# Side-chain replacements in a nanobody directed at a Microviridae nonstructural protein

The target is a nonstructural protein from unclassified Microviridae, or possibly one domain of it: MVLHGYSVFDRKALVYHAPWFAVSDGAAARSFADLATDPNTSVGRHPGDYVLFLVADWDDTAGVVVPIHPALHVVDALSLVPQRQPDFFSGTDDLTRAATNRNGKEVI

The starting nanobody, numbered sequentially along its chain, is: QVQLVESGGGLVQAGGSLRLSCAASGSISGINYVGWYRQAPGKERELVAAIFFRDDSTYYADSVKGRFTISRDNAKNTVYLQMNSLKPEDTAVYYCAAYYPGNPDGYWGQGTQVTVSS

Predicted structure:
């Protein structure tokens, strides 16, 4: 079984979180999507700030982690979350797209 | 820049099947993955399935897992969504989107309507 190391990158803090291993990009993306759709996580509250990267391979012959550098982009959290997109062309979409990114108007 | 055109939508009875196609043209080199999304009236657009081009691995939303299959044909630059055992709640406009590394907005097709009658 071949495993690959994945890390969630916080593009605001410029930090890669502790990696985990998964069998594929799709499996890692599912784990990331679970975070991105959970409002109790930072990824879920701020999906625009988080990106999934492939950062390592597991060599099961040599028993070592082989780094992948530069890290390879897998998926942005934004592409995994439900989005409001032109179901009836609401007037708030223009202002929301241009001005707020929801950060100035949300109650925490 | 890639251009995407969806086809294969239509009206189908519950329990039936449809196969959607997402034909890509233009600058297709470097696409990281293609996703199928759907949006029902009054609801948010949701990711249904994705195929990652690095390893051809796939992602499915829980609501469609086991019923839908995403695949691609590189010779035709086309991604397919085979939809089996369709339910009325699958009724939506279906969109394909292609994503490049570092571009979170993606490139979107115009959508194709799927209507599942009971």
């Amino acid at each position: 079984m071949v495993l690959h190391g994945y890390s969630v990158f916080d593009r605001k803090a410029l930090v890669y979180h502790a990696p985990w291993f998964a069998v594929s990009d799709g499996a890692a993306a599912r784990s990331f999507a679970d975070l991105a759709t959970d409002p109790n996580t930072s990824v879920g509250r701020h999906p625009g700030d988080y990106v999934l990267f492939l950062v390592a391979d597991w060599d099961d012959t040599a028993g070592v982690v082989v780094p992948i550098h530069p890290a390879l982009h897998v998926v942005d959290a934004l592409s995994l979350v439900p989005q409001r997109q032109p179901d009836f062309f609401s007037g708030t979409d223009d202002l929301t797209r241009a001005a707020t990114n929801r950060n100035g108007k949300e109650v925490i | 820049q890639v251009q995407l055109v969806e086809s294969g939508g239509g009206l189908v009875q519950a329990g039936g099947s449809l196969r959607l196609s997402c034909a890509a043209s233009g600058s297709i080199s470097g696409i990281n993955y293609v996703g199928w999304y759907r949006q029902a009236p009054g609801k948010e657009r949701e990711l249904v399935a994705a195929i990652f081009f690095r390893d051809d691995s796939t992602y499915y939303a829980d609501s469609v897992k086991g019923r839908f299959t995403i695949s691609r044909d590189n010779a035709k630059n086309t991604v397919y969504l085979q939809m089996n055992s369709l339910k009325p709640e699958d009724t939506a406009v279906y969109y394909c989107a292609a994503y490049y590394p570092g571009n979170p907005d993606g490139y979107w097709g115009q959508g194709t309507q799927v209507t599942v009658s009971s």

All structures and binding effects described here are computed estimates that await experimental confirmation.

## Trial 1: R54I and Y99T

Consider R54I in CDR2 with Y99T in CDR3, a pair predicted to weaken binding greatly. In the starting binder, R54 forms a salt bridge with target D25 and rests against target L54, while Y99 lies against target S79. The variant has no reliable pose. Losing both a complementary charge and an aromatic surface may be responsible.

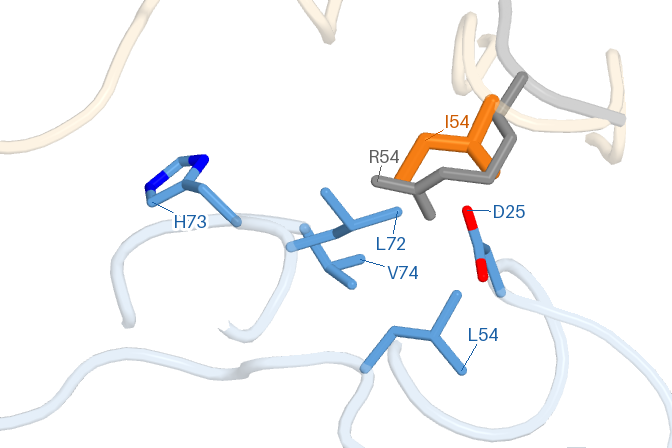
R54I near target D25, L54 and V74, with the old side chain gray, the new one orange and target residues blue. Throughout, dashed lines are the polar contacts of just the one model drawn; the text follows the consensus of the predictions, so the two can differ.

## Trial 2: R54T, G102D and P104V

With R54T and the CDR3 replacements G102D and P104V, predicted affinity falls sharply. Threonine hydrogen-bonds to target D25 but cannot supply arginine's charge. Binder D102 finds no steady partner, and V104 meets target D76 as proline did. The pose shifts, costing binder N32 its bond to the target H73 backbone and framework L47 its contact with target L80.

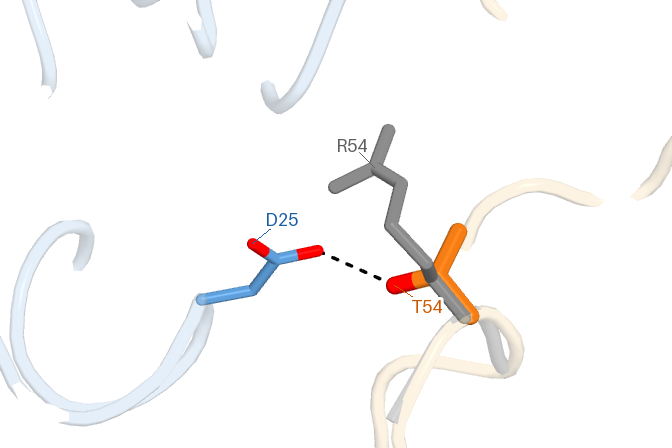
R54T beside target D25, with the old binder superimposed on the new pose.

## Trial 3: F52R and S57K

The CDR2 pair F52R and S57K is predicted to make binding far looser than in the running best. Binder F52 covers target D25, G26, A29 and V74, and S57 hydrogen-bonds to the backbone of the first two. No dependable pose emerges for the variant. Despite the acidic D25, this partly nonpolar patch may accommodate long, charged side chains poorly.

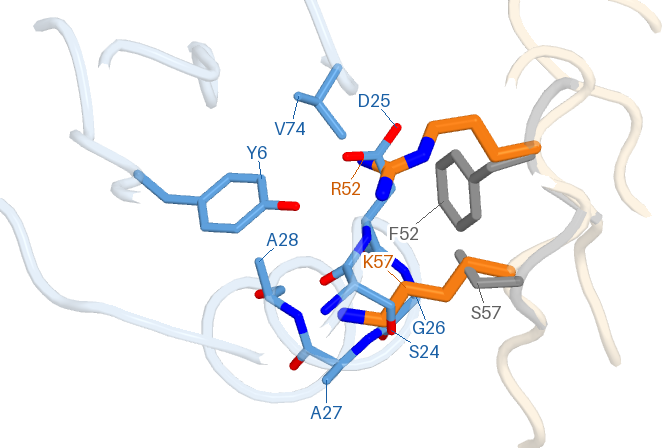
F52R and S57K superimposed on the earlier pose, near target D25, G26 and V74.

## Trial 4: G102L and N103S

Against the running best, G102L with N103S in CDR3 is predicted to be much weaker. The original residues only graze target H73 and D76, respectively, so lost contacts hardly explain why the variant cannot be placed with confidence. Glycine permits backbone angles that leucine disfavors, and the loop's shape may be at stake.

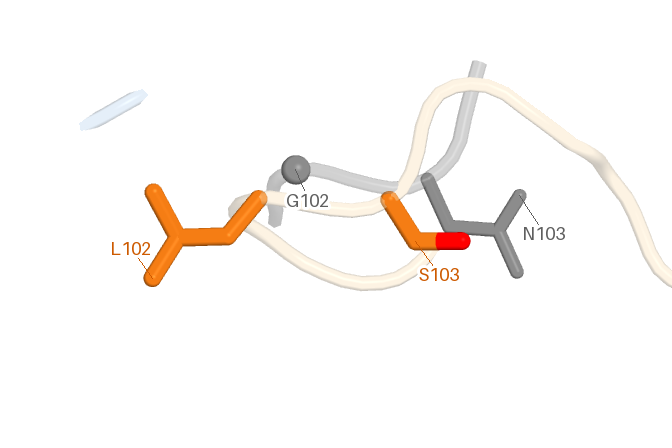
G102L and N103S superimposed on the earlier pose, with no target residue close enough to be drawn.

## Trial 5: P101T, G102W and P104I

Introducing P101T, G102W and P104I into CDR3 yields a far weaker binder in the prediction. Binder T101 only brushes target H73, against which proline sat, while I104 retains the contact with target D76. The bulky W102 gains no lasting contact, and in the shifted pose binder Y99 leaves target S79.

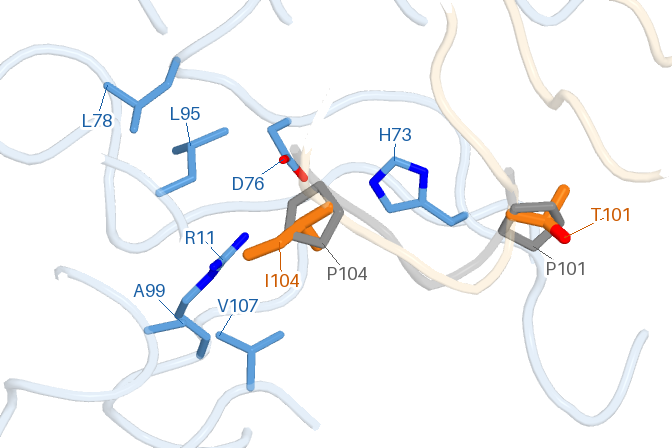
P104I and P101T near target R11, H73, D76 and L78.

## Trial 6: F52L and Y99M

Consider next F52L and Y99M, which together are expected to worsen binding greatly. They remove the binder's rings from the target patch around G26 and V74 and from target S79, and no credible pose remains. Both new side chains are hydrophobic, which suggests that at least one site also requires a broad, flat shape.

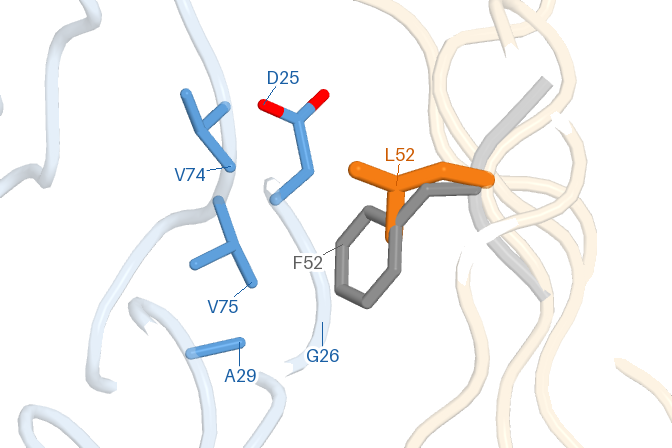
F52L superimposed on the earlier pose, near target D25, G26, A29 and V74.

## Trial 7: P101S and P104N

With P101S and P104N in CDR3, predicted affinity improves. The pose shifts, and binder S101 touches target H73 more lightly than proline did. Binder N104 exchanges proline's contact with target D76 for a hydrogen bond to target R11. The polar amide, or a loop freed of two prolines, could account for the gain. Both replacements enter the running best.

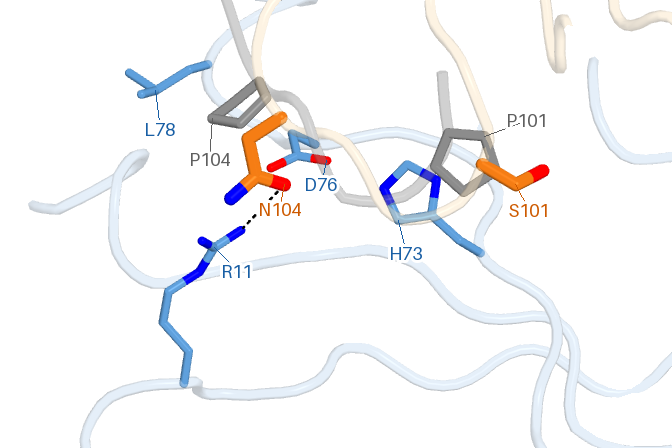
P104N and P101S near target R11, H73 and D76.

## Trial 8: V34M and N104P

V34M in CDR1, with the reversion N104P, is about level with the running best in predicted binding. Neither residue at binder position 34 engages the target steadily. P104 gives up the bond to target R11 and skims target D76, while binder S101 settles against target H73 in a shifted pose. The R11 bond thus appears dispensable, and the running best stands.

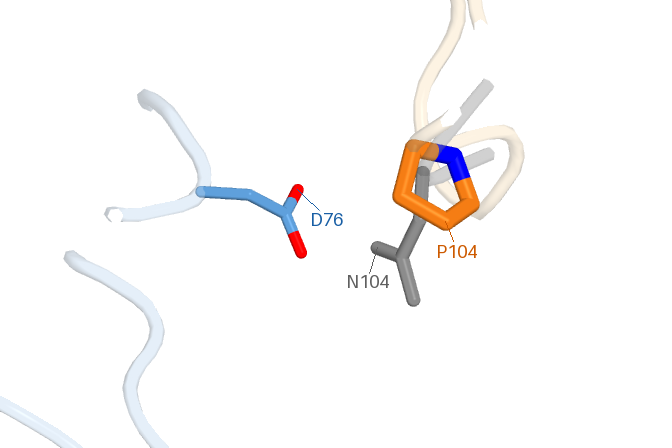
N104P beside target D76, with the old binder superimposed on the new pose.

## Trial 9: Y33H, F52Y and Y99F

Compared with the running best, Y33H in CDR1 with F52Y and Y99F is computed to be far weaker. Binder Y33 rests on target V75 and hydrogen-bonds to target S79, whereas histidine scarcely reaches either. Binder Y52 keeps phenylalanine's contacts and adds target V75, and F99 stays on target S79.

As the pose shifts, CDR3 gains contacts with target H73 and L78. However, binder N32 loses hydrogen bonds to target H73 and V74, and binder S57 loses one to target D25. These losses may outweigh the gains.

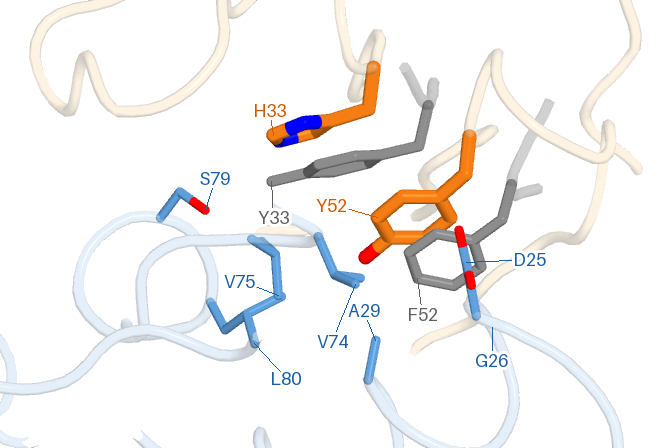
F52Y and Y33H near target G26, V74, V75 and S79.

## Trial 10: F52I and Y99Q

Substituting F52I and Y99Q leaves a binder predicted to be much weaker, with no trustworthy pose. Branched isoleucine replaces the ring over target G26 and V74, and flexible glutamine replaces the ring on target S79. The result echoes trial 6 and again cannot separate the two positions.

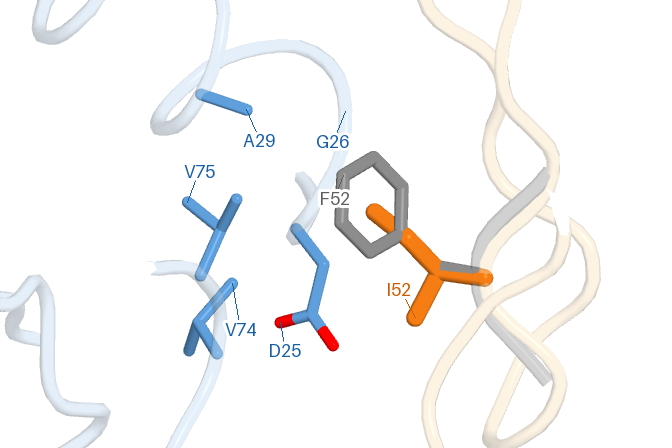
F52I superimposed on the earlier pose, near target G26, A29 and V74.

## Trial 11: R54K and Y59L

Consider R54K and Y59L in CDR2, which are predicted to leave binding about the same. Lysine retains the positive charge but makes only glancing contact with target D25 and L54. Leucine lies on target A29 and R30, whereas tyrosine covers R30 and A33. Binder N32 and S57 lose hydrogen bonds to target H73 and D25, respectively. A nearby positive charge may suffice without a firm salt bridge. Neither replacement is retained.

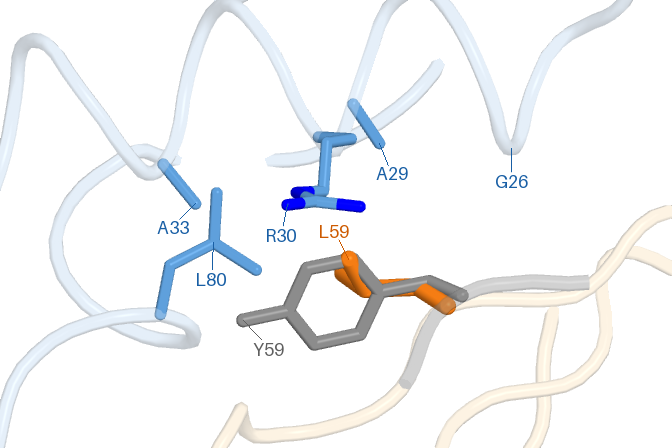
Y59L near target A29, R30 and A33.

## Trial 12: Y33I and Y59L

With Y33I and Y59L, modelled affinity rises. Binder I33 surrenders the hydrogen bond to target S79 but stays against target V75, a natural partner for an aliphatic side chain. Binder L59 again meets target A29 and R30, F52 gains contact with target V75, and N32 loses its bond to target H73. Since Y59L also appears in the neutral trial 11, Y33I is the likelier contributor, although it is not isolated. Both are carried forward.

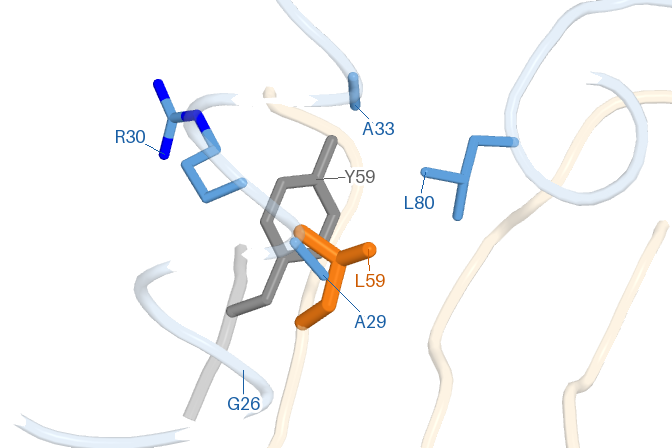
Y59L beside target A29, R30 and A33.

## Trial 13: D55W and D105K

D55W in CDR2 with D105K in CDR3 is predicted to make binding looser than in the running best. Binder D55 hydrogen-bonds to the backbone of target D25, despite their like charges. Tryptophan removes both the repulsion and the bond, spreading over target H4, S24 and D25. The binder's D105 has no steady contact, and its lysine replacement only grazes target D87. The pose shifts, bringing binder R54 against target L72. The added surface apparently fails to repay the lost bond or the charge reversal.

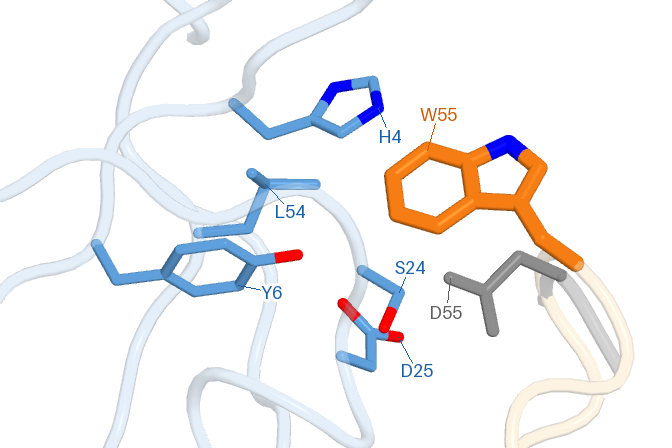
D55W near target H4, S24 and D25.

## Trial 14: L59Y, Y99F and G102P

Relative to the running best, L59Y, Y99F and G102P together are predicted to strengthen binding. Binder Y59 returns to target R30 and A33, F99 holds the contact with target S79, and P102 sits against target H73, which glycine merely grazed.

In the shifted pose, binder S101 hydrogen-bonds to both the side chain and backbone of target H73. The backbone of binder Y60 bonds to target R30, while F52 leaves target V75. Proline may fix the loop in a favorable shape, though the credit cannot be apportioned. All three replacements join the running best.

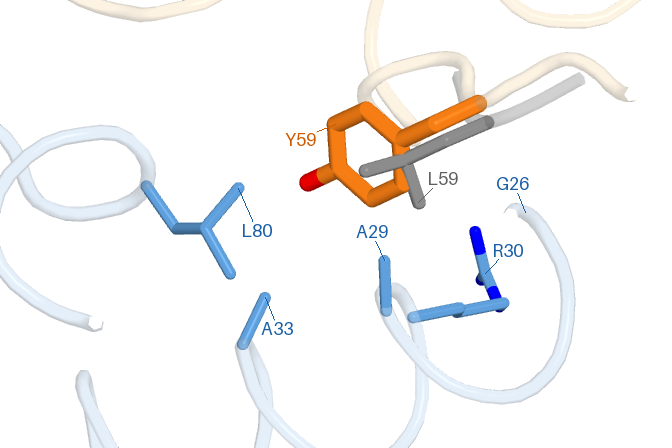
L59Y near target A29, R30 and A33.

## Trial 15: N32H and D55N

Introducing N32H in CDR1 and D55N gives a much weaker binder by prediction, and its pose is unresolved. Binder N32 and D55 hydrogen-bond to the target backbone at V74 and D25, respectively. Such bonds depend on geometry that histidine may not reproduce. Any relief of charge repulsion by asparagine at 55 does not rescue the pair.

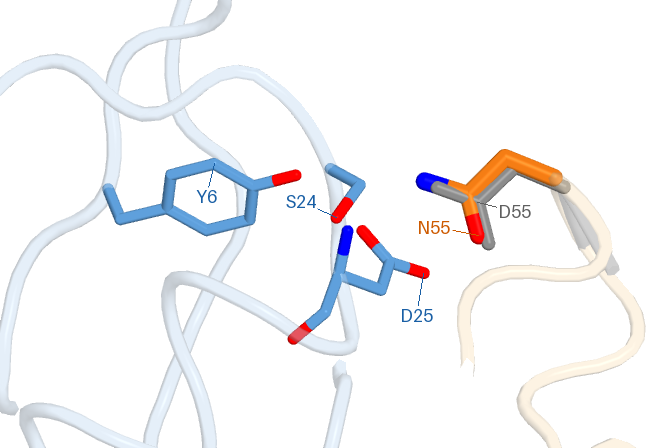
D55N superimposed on the earlier pose, near target Y6, S24 and D25.

## Trial 16: N32L and F52Y

Consider N32L with F52Y, a combination expected to impair binding severely. Leucine's side chain cannot hydrogen-bond to the target V74 backbone, and tyrosine brings a hydroxyl to the neighboring patch around target G26. No convincing pose is found, and either replacement could be responsible.

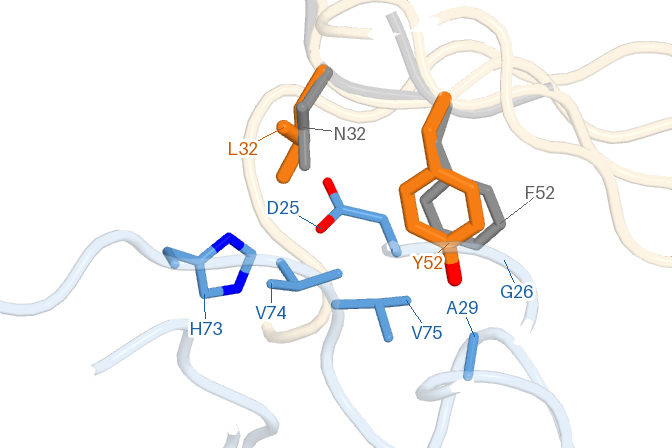
F52Y and N32L superimposed on the earlier pose, near target G26, H73 and V74.

## Trial 17: F99Y, P102T and N104P

With F99Y, P102T and N104P in CDR3, predicted affinity declines. Binder Y99 remains on target S79, but T102 loses proline's contact with target H73. In the running best, N104 lies against target H73 and D76 and hydrogen-bonds to S79 and the D76 backbone; proline only rests on D76.

The pose shifts, and binder S101 loses both bonds to target H73, although N32 gains one to its backbone. Framework R45 trades a bond to target Q85 for contact with P86. Dismantling the CDR3 hydrogen bonds plausibly explains the decline.

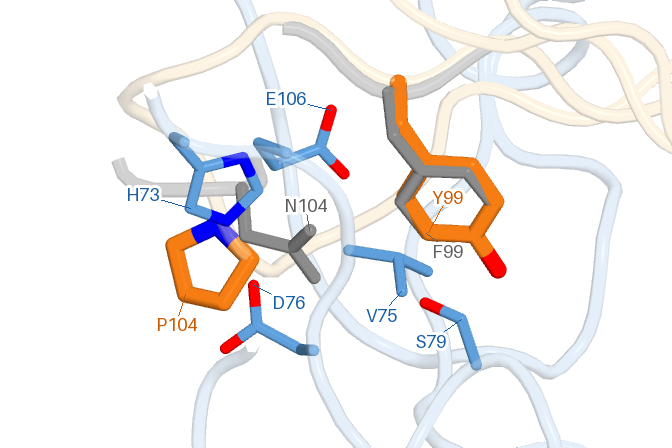
N104P and F99Y near target H73, D76 and S79.

## The final design and the target's preferences

The best design overall comes from trial 14 and differs from the start by Y33I, Y99F, P101S, G102P and P104N. It is predicted to bind far better than the starting nanobody, with a confidently modelled interface: QVQLVESGGGLVQAGGSLRLSCAASGSISGINIVGWYRQAPGKERELVAAIFFRDDSTYYADSVKGRFTISRDNAKNTVYLQMNSLKPEDTAVYYCAAFYSPNNDGYWGQGTQVTVSS

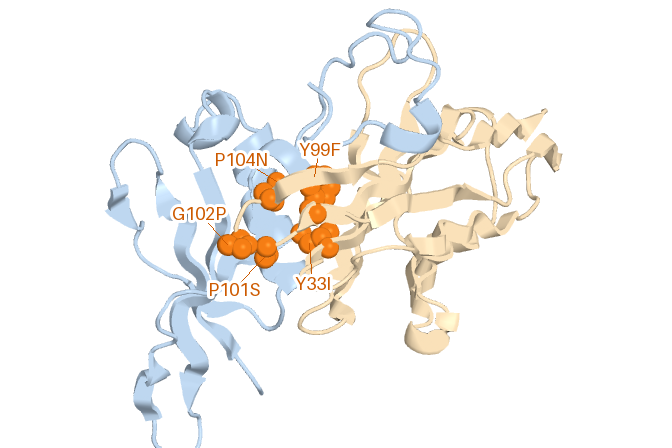
The final complex, with the target pale blue, the binder pale orange and side chains that differ from the start as orange spheres.

Along the target's H73–S79 stretch, the predictions favor asparagine at binder position 32 for the V74 backbone, isoleucine at 33 for V75, and an aromatic ring at 99 for S79. In CDR3, they favor S101, P102 and N104 together, combining loop rigidity with small polar groups that bond to target H73, D76 and S79.

Around target D25–A33, they favor phenylalanine at binder position 52, a positive charge at 54, and the backbone-bonding D55 and S57. Position 59 accepts tyrosine or leucine. The binder's framework also participates, though it is untested: D62 pairs with target R30, while Y37, E44, R45 and L47 engage the target between S79 and Q85.

The predictions argue against replacing binder N32, F52 or D55, removing the charge at 54 or the ring at 99, and placing bulky or acidic residues at 102. Because every trial combines replacements, these preferences remain inferences about individual positions.